# Substitutions in a minibinder against a YokE-like PH domain protein

The target was a YokE-like PH domain-containing protein from Alkalicoccobacillus.

Target sequence: MNTFKEQVAPLGKTYLLVYSKHLETLQSLLDSDENILTIGAQSIKRNRIFAITESRLIIVTFDGKGKEHQIFEQDKIQNIRVKPKMLYYDVSFNYNEEKYNYFPEEGIKLFSPITGSEVHN

Starting minibinder: SIKKLLKALRKLLKKMLKKSKSKSALAIAKIVTKAVLLALEGVDDEKFAKDVADYTGQKILKELKKDPKIKDIDKIVDIAVKYAEEGIKKFAN

In silico complex, binder last:
């Protein structure tokens, strides 16, 4: 079992520094035995960290426009679409009949725990 | 207000393209996309801003691949600003 530090290391040294407050919040939201499978970031318009665990998608937003987090149970995420764009991925899904839209810098590997091998463009 | 946005975009594009060491069509398109995102920073609608920026970047990429002789920064800026305006009108409705 990897430590939290090891699990978030794929973000790279610069992002670990820039998103340190996001990561503190993310760590506080994890259950003690919960592991991050993939991690990613959004750096344009809103500053977000995305973590996908064995059971959840956790999104931490912290920037000049505010701070918040959202937690989604993976088995309730419906109709997920991951579309590549010029500088980011356009990710959308439904949860409790509401539509959500996020724009991570990389989306294919990040969302692979939810999409598996089936990604429609 | 759209006129002010496009004027700011033109200024930003000239600055960013002059600093670029890469001349590839893809590198230029990414700079254009980033510049549009920065010019639309004040727009609250996150999806609108990103759609306009991606539209502009994809259009300039296609233009530069179609005509690889387009290397002049001022011409690239003119084309990009035209596509940014087109994108704003497309996604505002």
């Amino acid at each position: 079992m990897n430590t939290f530090k090891e699990q978030v290391a794929p973000l790279g040294k610069t992002y670990l520094l820039v998103y340190s407050k996001h990561l503190e919040t993310l760590q506080s939201l994890l259950d003690s035995d919960e592991n991050i499978l993939t991690i990613g970031a959004q750096s344009i318009k809103r500053n977000r960290i995305f973590a996908i665990t064995e059971s959840r998608l956790i999104i931490v937003t912290f920037d000049g426009k505010g701070k918040e987090h959202q937690i989604f149970e993976q088995d309730k995420i419906q109709n997920i679409r991951v579309k590549p764009k010029m500088l980011y991925y356009d990710v959308s899904f439904n949860y409790n009949e509401e539509k959500y839209n996020y724009f991570p810098e990389e989306g294919i590997k990040l969302f692979s725990p939810i999409t598996g091998s089936e990604v429609h463009n | 207000s759209i006129k002010k946005l496009l004027k700011a975009l033109r200024k930003l594009l000239k600055k960013m393209l002059k600093k670029s060491k890469s001349k590839s069509a893809l590198a230029i398109a990414k700079i254009v996309t980033k510049a549009v995102l920065l010019a639309l920073e004040g727009v609250d609608d996150e999806k609108f801003a990103k759609d306009v920026a991606d539209y502009t970047g994809q259009k300039i990429l296609k233009e530069l691949k179609k005509d690889p002789k387009i290397k002049d920064i001022d011409k690239i800026v003119d084309i990009a600003v035209k596509y940014a305006e087109e994108g704003i009108k497309k996604f505002a409705n």

All structures and binding outcomes described here came from computation, not from experiment.

## Isoleucine in place of Glu41

The starting design served as the first template. Its loop residue Glu41, whose backbone hydrogen-bonded to target Lys45, became isoleucine. Predicted binding was far weaker, and no reliable pose emerged. Isoleucine could in principle make the same backbone bond, so the contacts left this unexplained.

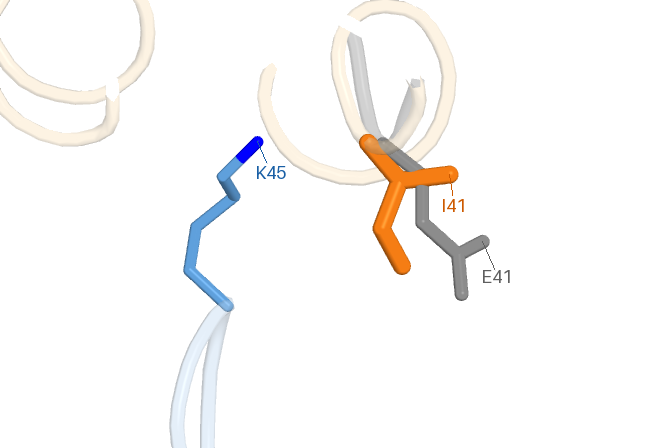
Isoleucine (orange) in place of Glu41 (gray), overlaid on the template pose with target Lys45 (blue). Only one of the repeated predictions is pictured each time, with dashes for its possible hydrogen bonds; some don't hold up in repeat predictions, and the text doesn't count them.

## Glycine in place of Asp54

Asp54, in binder helix 3, lay against target Lys85 and hydrogen-bonded to the backbone of Met86. Glycine here was predicted to destabilize the complex severely, leaving its arrangement uncertain. Removing the side chain probably cost that bond and may also have loosened the helix.

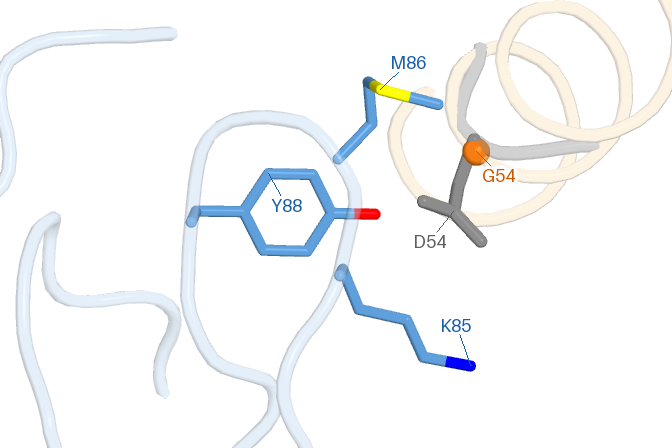
Glycine in place of Asp54, overlaid on the template pose with target Lys85, Met86 and Tyr88.

## Alanine in place of Val43

The backbone of binder Val43, another loop residue, also hydrogen-bonded to target Lys45. With alanine, predicted affinity decreased sharply and the binder found no dependable placement. Valine's branched side chain may have helped hold the loop in shape.

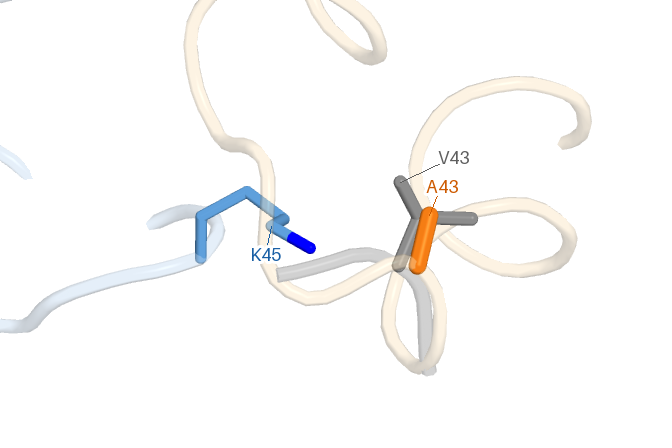
Alanine in place of Val43, overlaid on the template pose with target Lys45.

## Methionine in place of Gln58

Gln58, in binder helix 3, rested against target Met86. The methionine design greatly underperformed in silico and gave no trustworthy pose. A hydrophobic neighbor for Met86 was chemically reasonable, so glutamine's amide may have mattered in a way the contacts did not reveal.

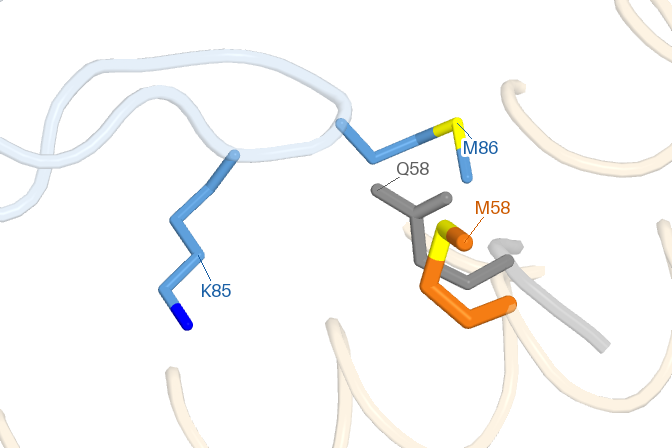
Methionine in place of Gln58, with target Lys85 and Met86.

## Asparagine in place of Gln58

Asparagine offered a shorter amide at the same position beside target Met86. It was predicted to diminish binding drastically, again without a settled pose. Taken with methionine, this suggested that the site needed both glutamine's reach and its polar tip.

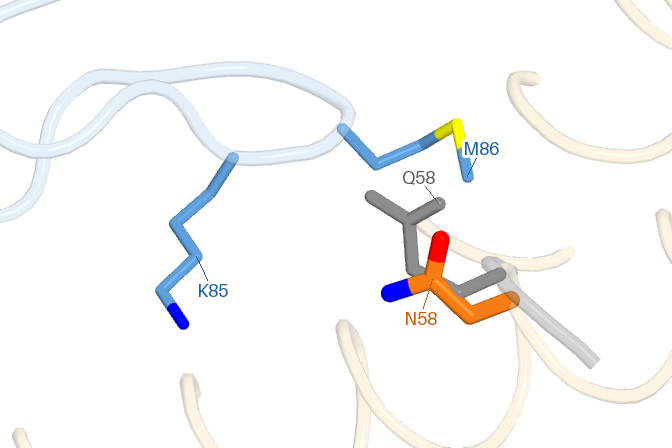
Asparagine in place of Gln58, with target Lys85 and Met86.

## Tryptophan in place of Glu46

Glu46, in binder helix 3, formed a salt bridge with target Arg48, hydrogen-bonded to Gln42 and touched Lys45 and Phe103. Tryptophan made predicted binding much weaker, and the complex could not be modelled convincingly. A bulky, neutral ring was presumably a poor exchange for a carboxylate in this basic patch.

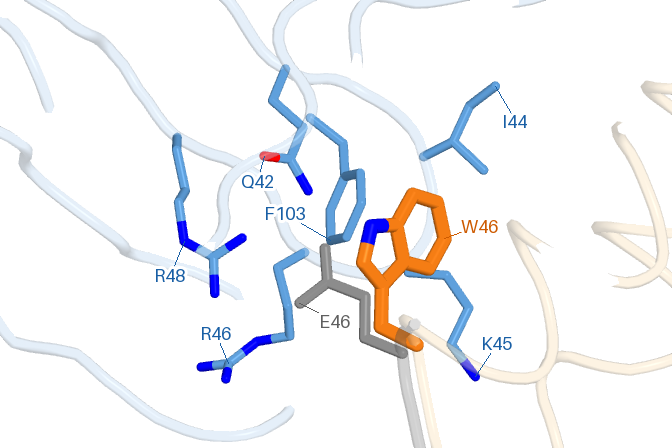
Tryptophan in place of Glu46, overlaid on the template pose with target Gln42, Ile44, Lys45, Arg46, Arg48 and Phe103.

## Lysine in place of Leu40

Leu40, in binder helix 2, hydrogen-bonded through its backbone to target Lys45. Predicted affinity decreased steeply with lysine, and no clear pose remained. The substitution may have disturbed the binder's own packing or brought positive charge too near Lys45.

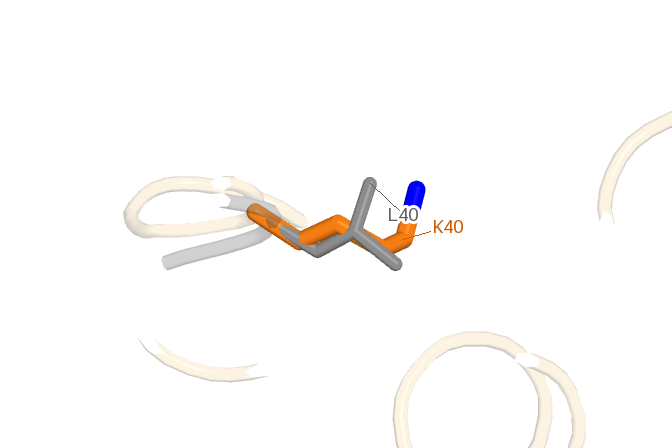
Lysine in place of Leu40, overlaid on the template pose, with no target residue close enough to draw.

## Valine in place of Glu41

This design returned to binder Glu41 and its backbone bond to target Lys45, now with valine. It outperformed the template in silico and took its place.

The backbone bond survived. Elsewhere, binder Lys34 now touched target Ile44, and binder Glu46 touched target Arg46, suggesting a small resettling of the interface. Why valine differed so much from isoleucine, only one carbon larger, was not evident from the contacts.

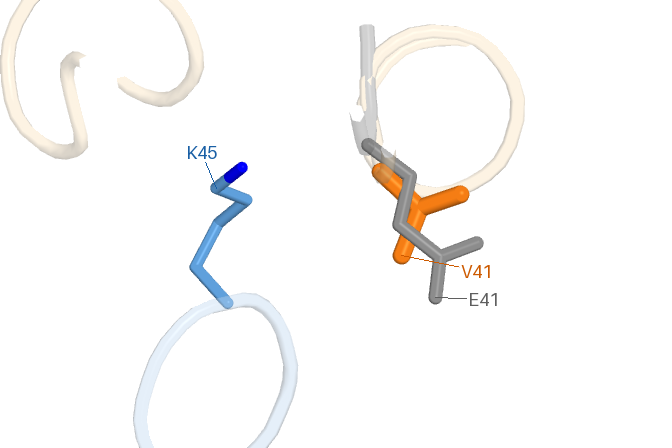
Valine in place of Glu41, with target Lys45.

## Phenylalanine in place of Leu37

In the Val41 template, Leu37 of helix 2 made a hydrophobic contact with target Ile44. Phenylalanine was predicted to destabilize the complex heavily, and no credible pose was found. The ring kept the hydrophobic character but was perhaps too large or rigid for the space.

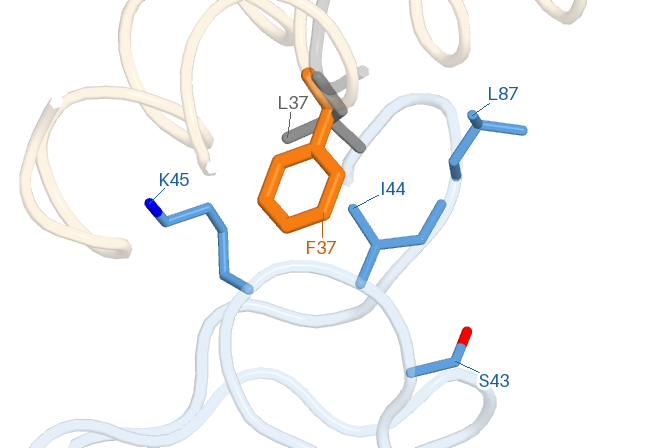
Phenylalanine in place of Leu37, overlaid on the template pose with target Ser43, Ile44, Lys45 and Leu87.

## Arginine in place of Leu37

Arginine was next substituted for the same leucine facing target Ile44. This design fell far below the template in predicted affinity, with its placement unresolved. Both replacements were larger than leucine, pointing to a tight fit, and arginine also brought positive charge toward target Lys45.

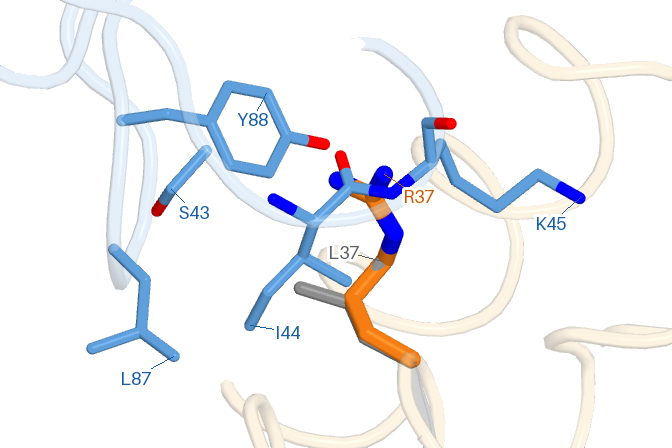
Arginine in place of Leu37, overlaid on the template pose with target Ser43, Ile44, Lys45, Leu87 and Tyr88.

## Tyrosine in place of Lys50

Lys50, in binder helix 3, lay against target Tyr88 and Phe103, with its backbone hydrogen-bonded to Tyr88. Tyrosine was predicted to boost binding greatly, and this design, which retained Val41, became the template.

Tyr50 kept those contacts, packed against target Lys45, and hydrogen-bonded to target Gln42 and the backbone of Ser43. Binder Asp54 also came against Tyr88. The ring probably suited its aromatic neighbors while the hydroxyl reached polar partners, and removing a positive charge near Lys45 may have helped.

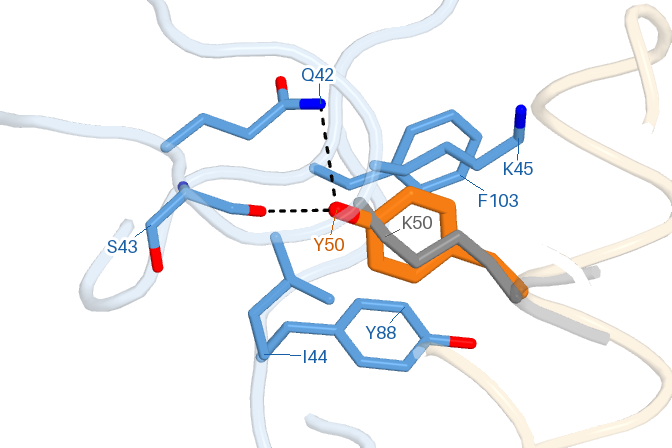
Tyrosine in place of Lys50, with target Gln42, Ser43, Ile44, Lys45, Tyr88 and Phe103.

## Serine in place of Glu46

In the new template, binder Glu46 still paired with target Arg48 and Gln42, and lay against Arg46 and Phe103. With serine, predicted binding was far weaker.

Ser46 made no persistent target contact. Binder Val41 lost its bond to target Lys45, and Tyr50 shifted its hydrogen bond from the backbone of target Ser43 to that of Ile44. As with tryptophan, losing the negative charge was the likely cause.

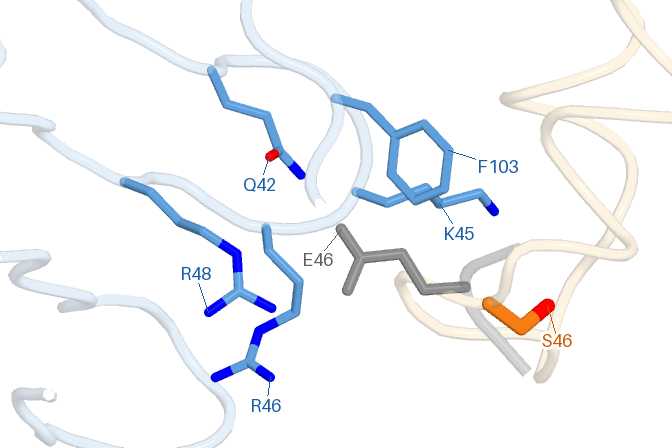
Serine in place of Glu46, with target Gln42, Lys45, Arg46, Arg48 and Phe103.

## Arginine in place of Ile2

Ile2, in binder helix 1, had no lasting contact with the target. Arginine left predicted affinity essentially unchanged, and the template stayed. The new side chain did not engage the target either, which probably explained the indifference.

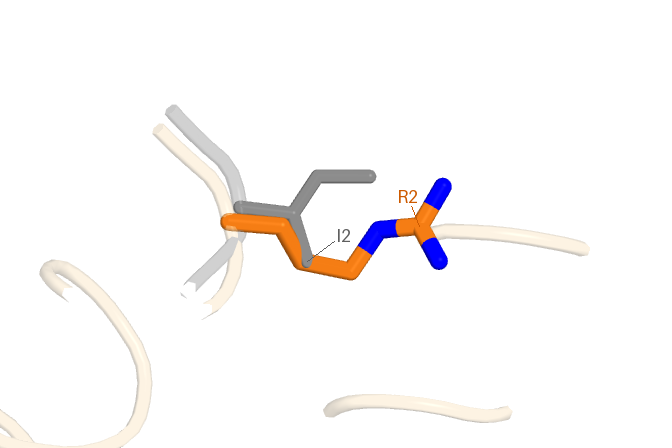
Arginine in place of Ile2, with no target residue close enough to draw.

## Lysine in place of Arg10

Arg10, also in binder helix 1, made no regular target contact. The lysine design performed about as well as the template in silico and was not kept. Lysine preserved the charge and likewise stayed clear of the interface.

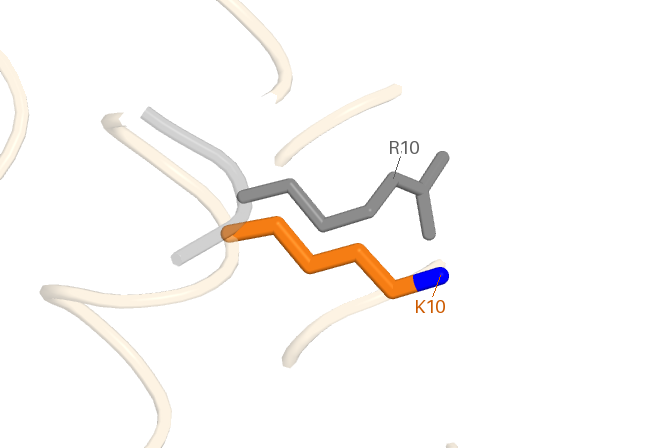
Lysine in place of Arg10, with no target residue close enough to draw.

## Aspartate in place of Glu46

Aspartate shortened the binder side chain that met target Gln42, Arg46, Arg48 and Phe103. Predicted binding was about the same, so the template retained glutamate.

Asp46 gave up Gln42 and Phe103 but formed salt bridges with target Lys45, Arg46 and Arg48, and packed against Lys45. Binder Val41 also came against Lys45, and Tyr50 hydrogen-bonded to that lysine's backbone. Gains apparently balanced losses. Alongside tryptophan and serine, this suggested that charge mattered more here than exact length.

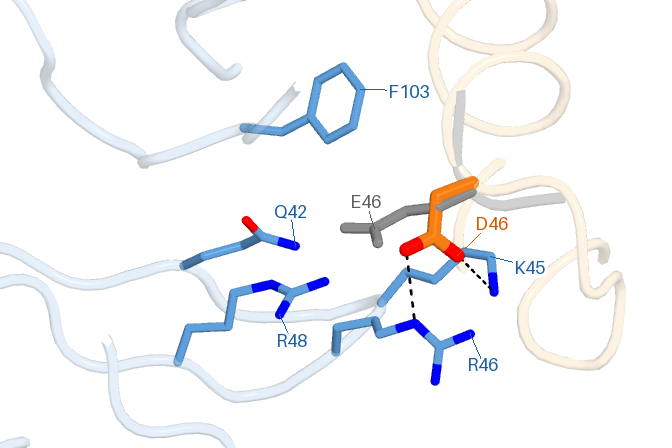
Aspartate in place of Glu46, with target Gln42, Lys45, Arg46, Arg48 and Phe103.

## Methionine in place of Lys47

Lys47, in binder helix 3, formed a salt bridge with target Asp90 and touched Phe103. Predicted affinity decreased with methionine, and the substitution was dropped. Met47 packed against target Asn101 and Phe103, which seemingly did not repay the lost ion pair.

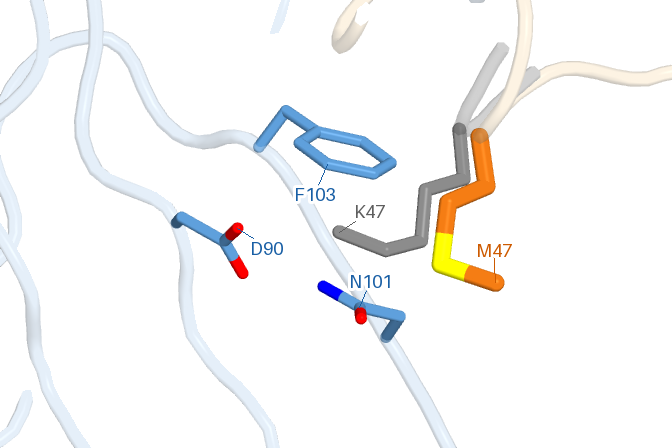
Methionine in place of Lys47, with target Asp90, Asn101 and Phe103.

## The final design

The best design carried valine in place of Glu41 and tyrosine in place of Lys50. Its interface was modelled with confidence, and its predicted binding was far stronger than at the start.

Final sequence: SIKKLLKALRKLLKKMLKKSKSKSALAIAKIVTKAVLLALVGVDDEKFAYDVADYTGQKILKELKKDPKIKDIDKIVDIAVKYAEEGIKKFAN

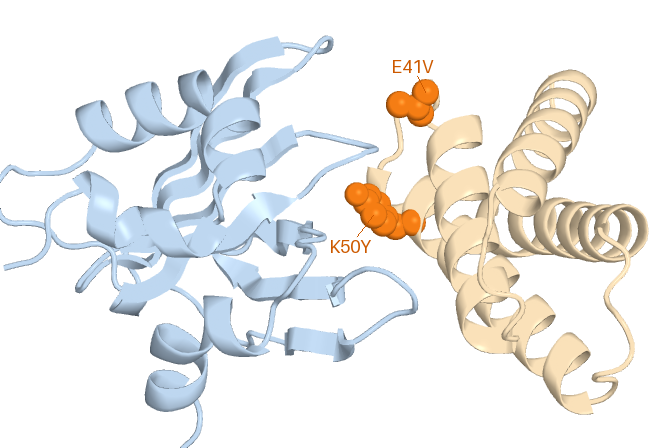
The final complex, with the target pale blue, the binder pale orange and the substituted side chains as orange spheres.

## What this target wants from a binder

The predictions favored an interface built on helices 2 and 3 and their connecting loop. Helix 3 did best with tyrosine at 50, between target Tyr88, Phe103 and Gln42; an acidic residue at 46, facing target Arg48; and lysine at 47, paired with target Asp90. Asp54 and Gln58 were preferred beside target Met86.

In helix 2, leucine at 37 suited target Ile44, while the untested Ala29, Lys30 and Thr33 covered the target's Met86–Leu87 stretch. Valines at 41 and 43 were favored in the loop, whose backbone held target Lys45.

The predictions argued against neutralizing 46 or 47, enlarging 37, trimming 43 or 54, and placing lysine at 40, isoleucine at 41, or methionine or asparagine at 58. The substitutions tried in helix 1 made little predicted difference.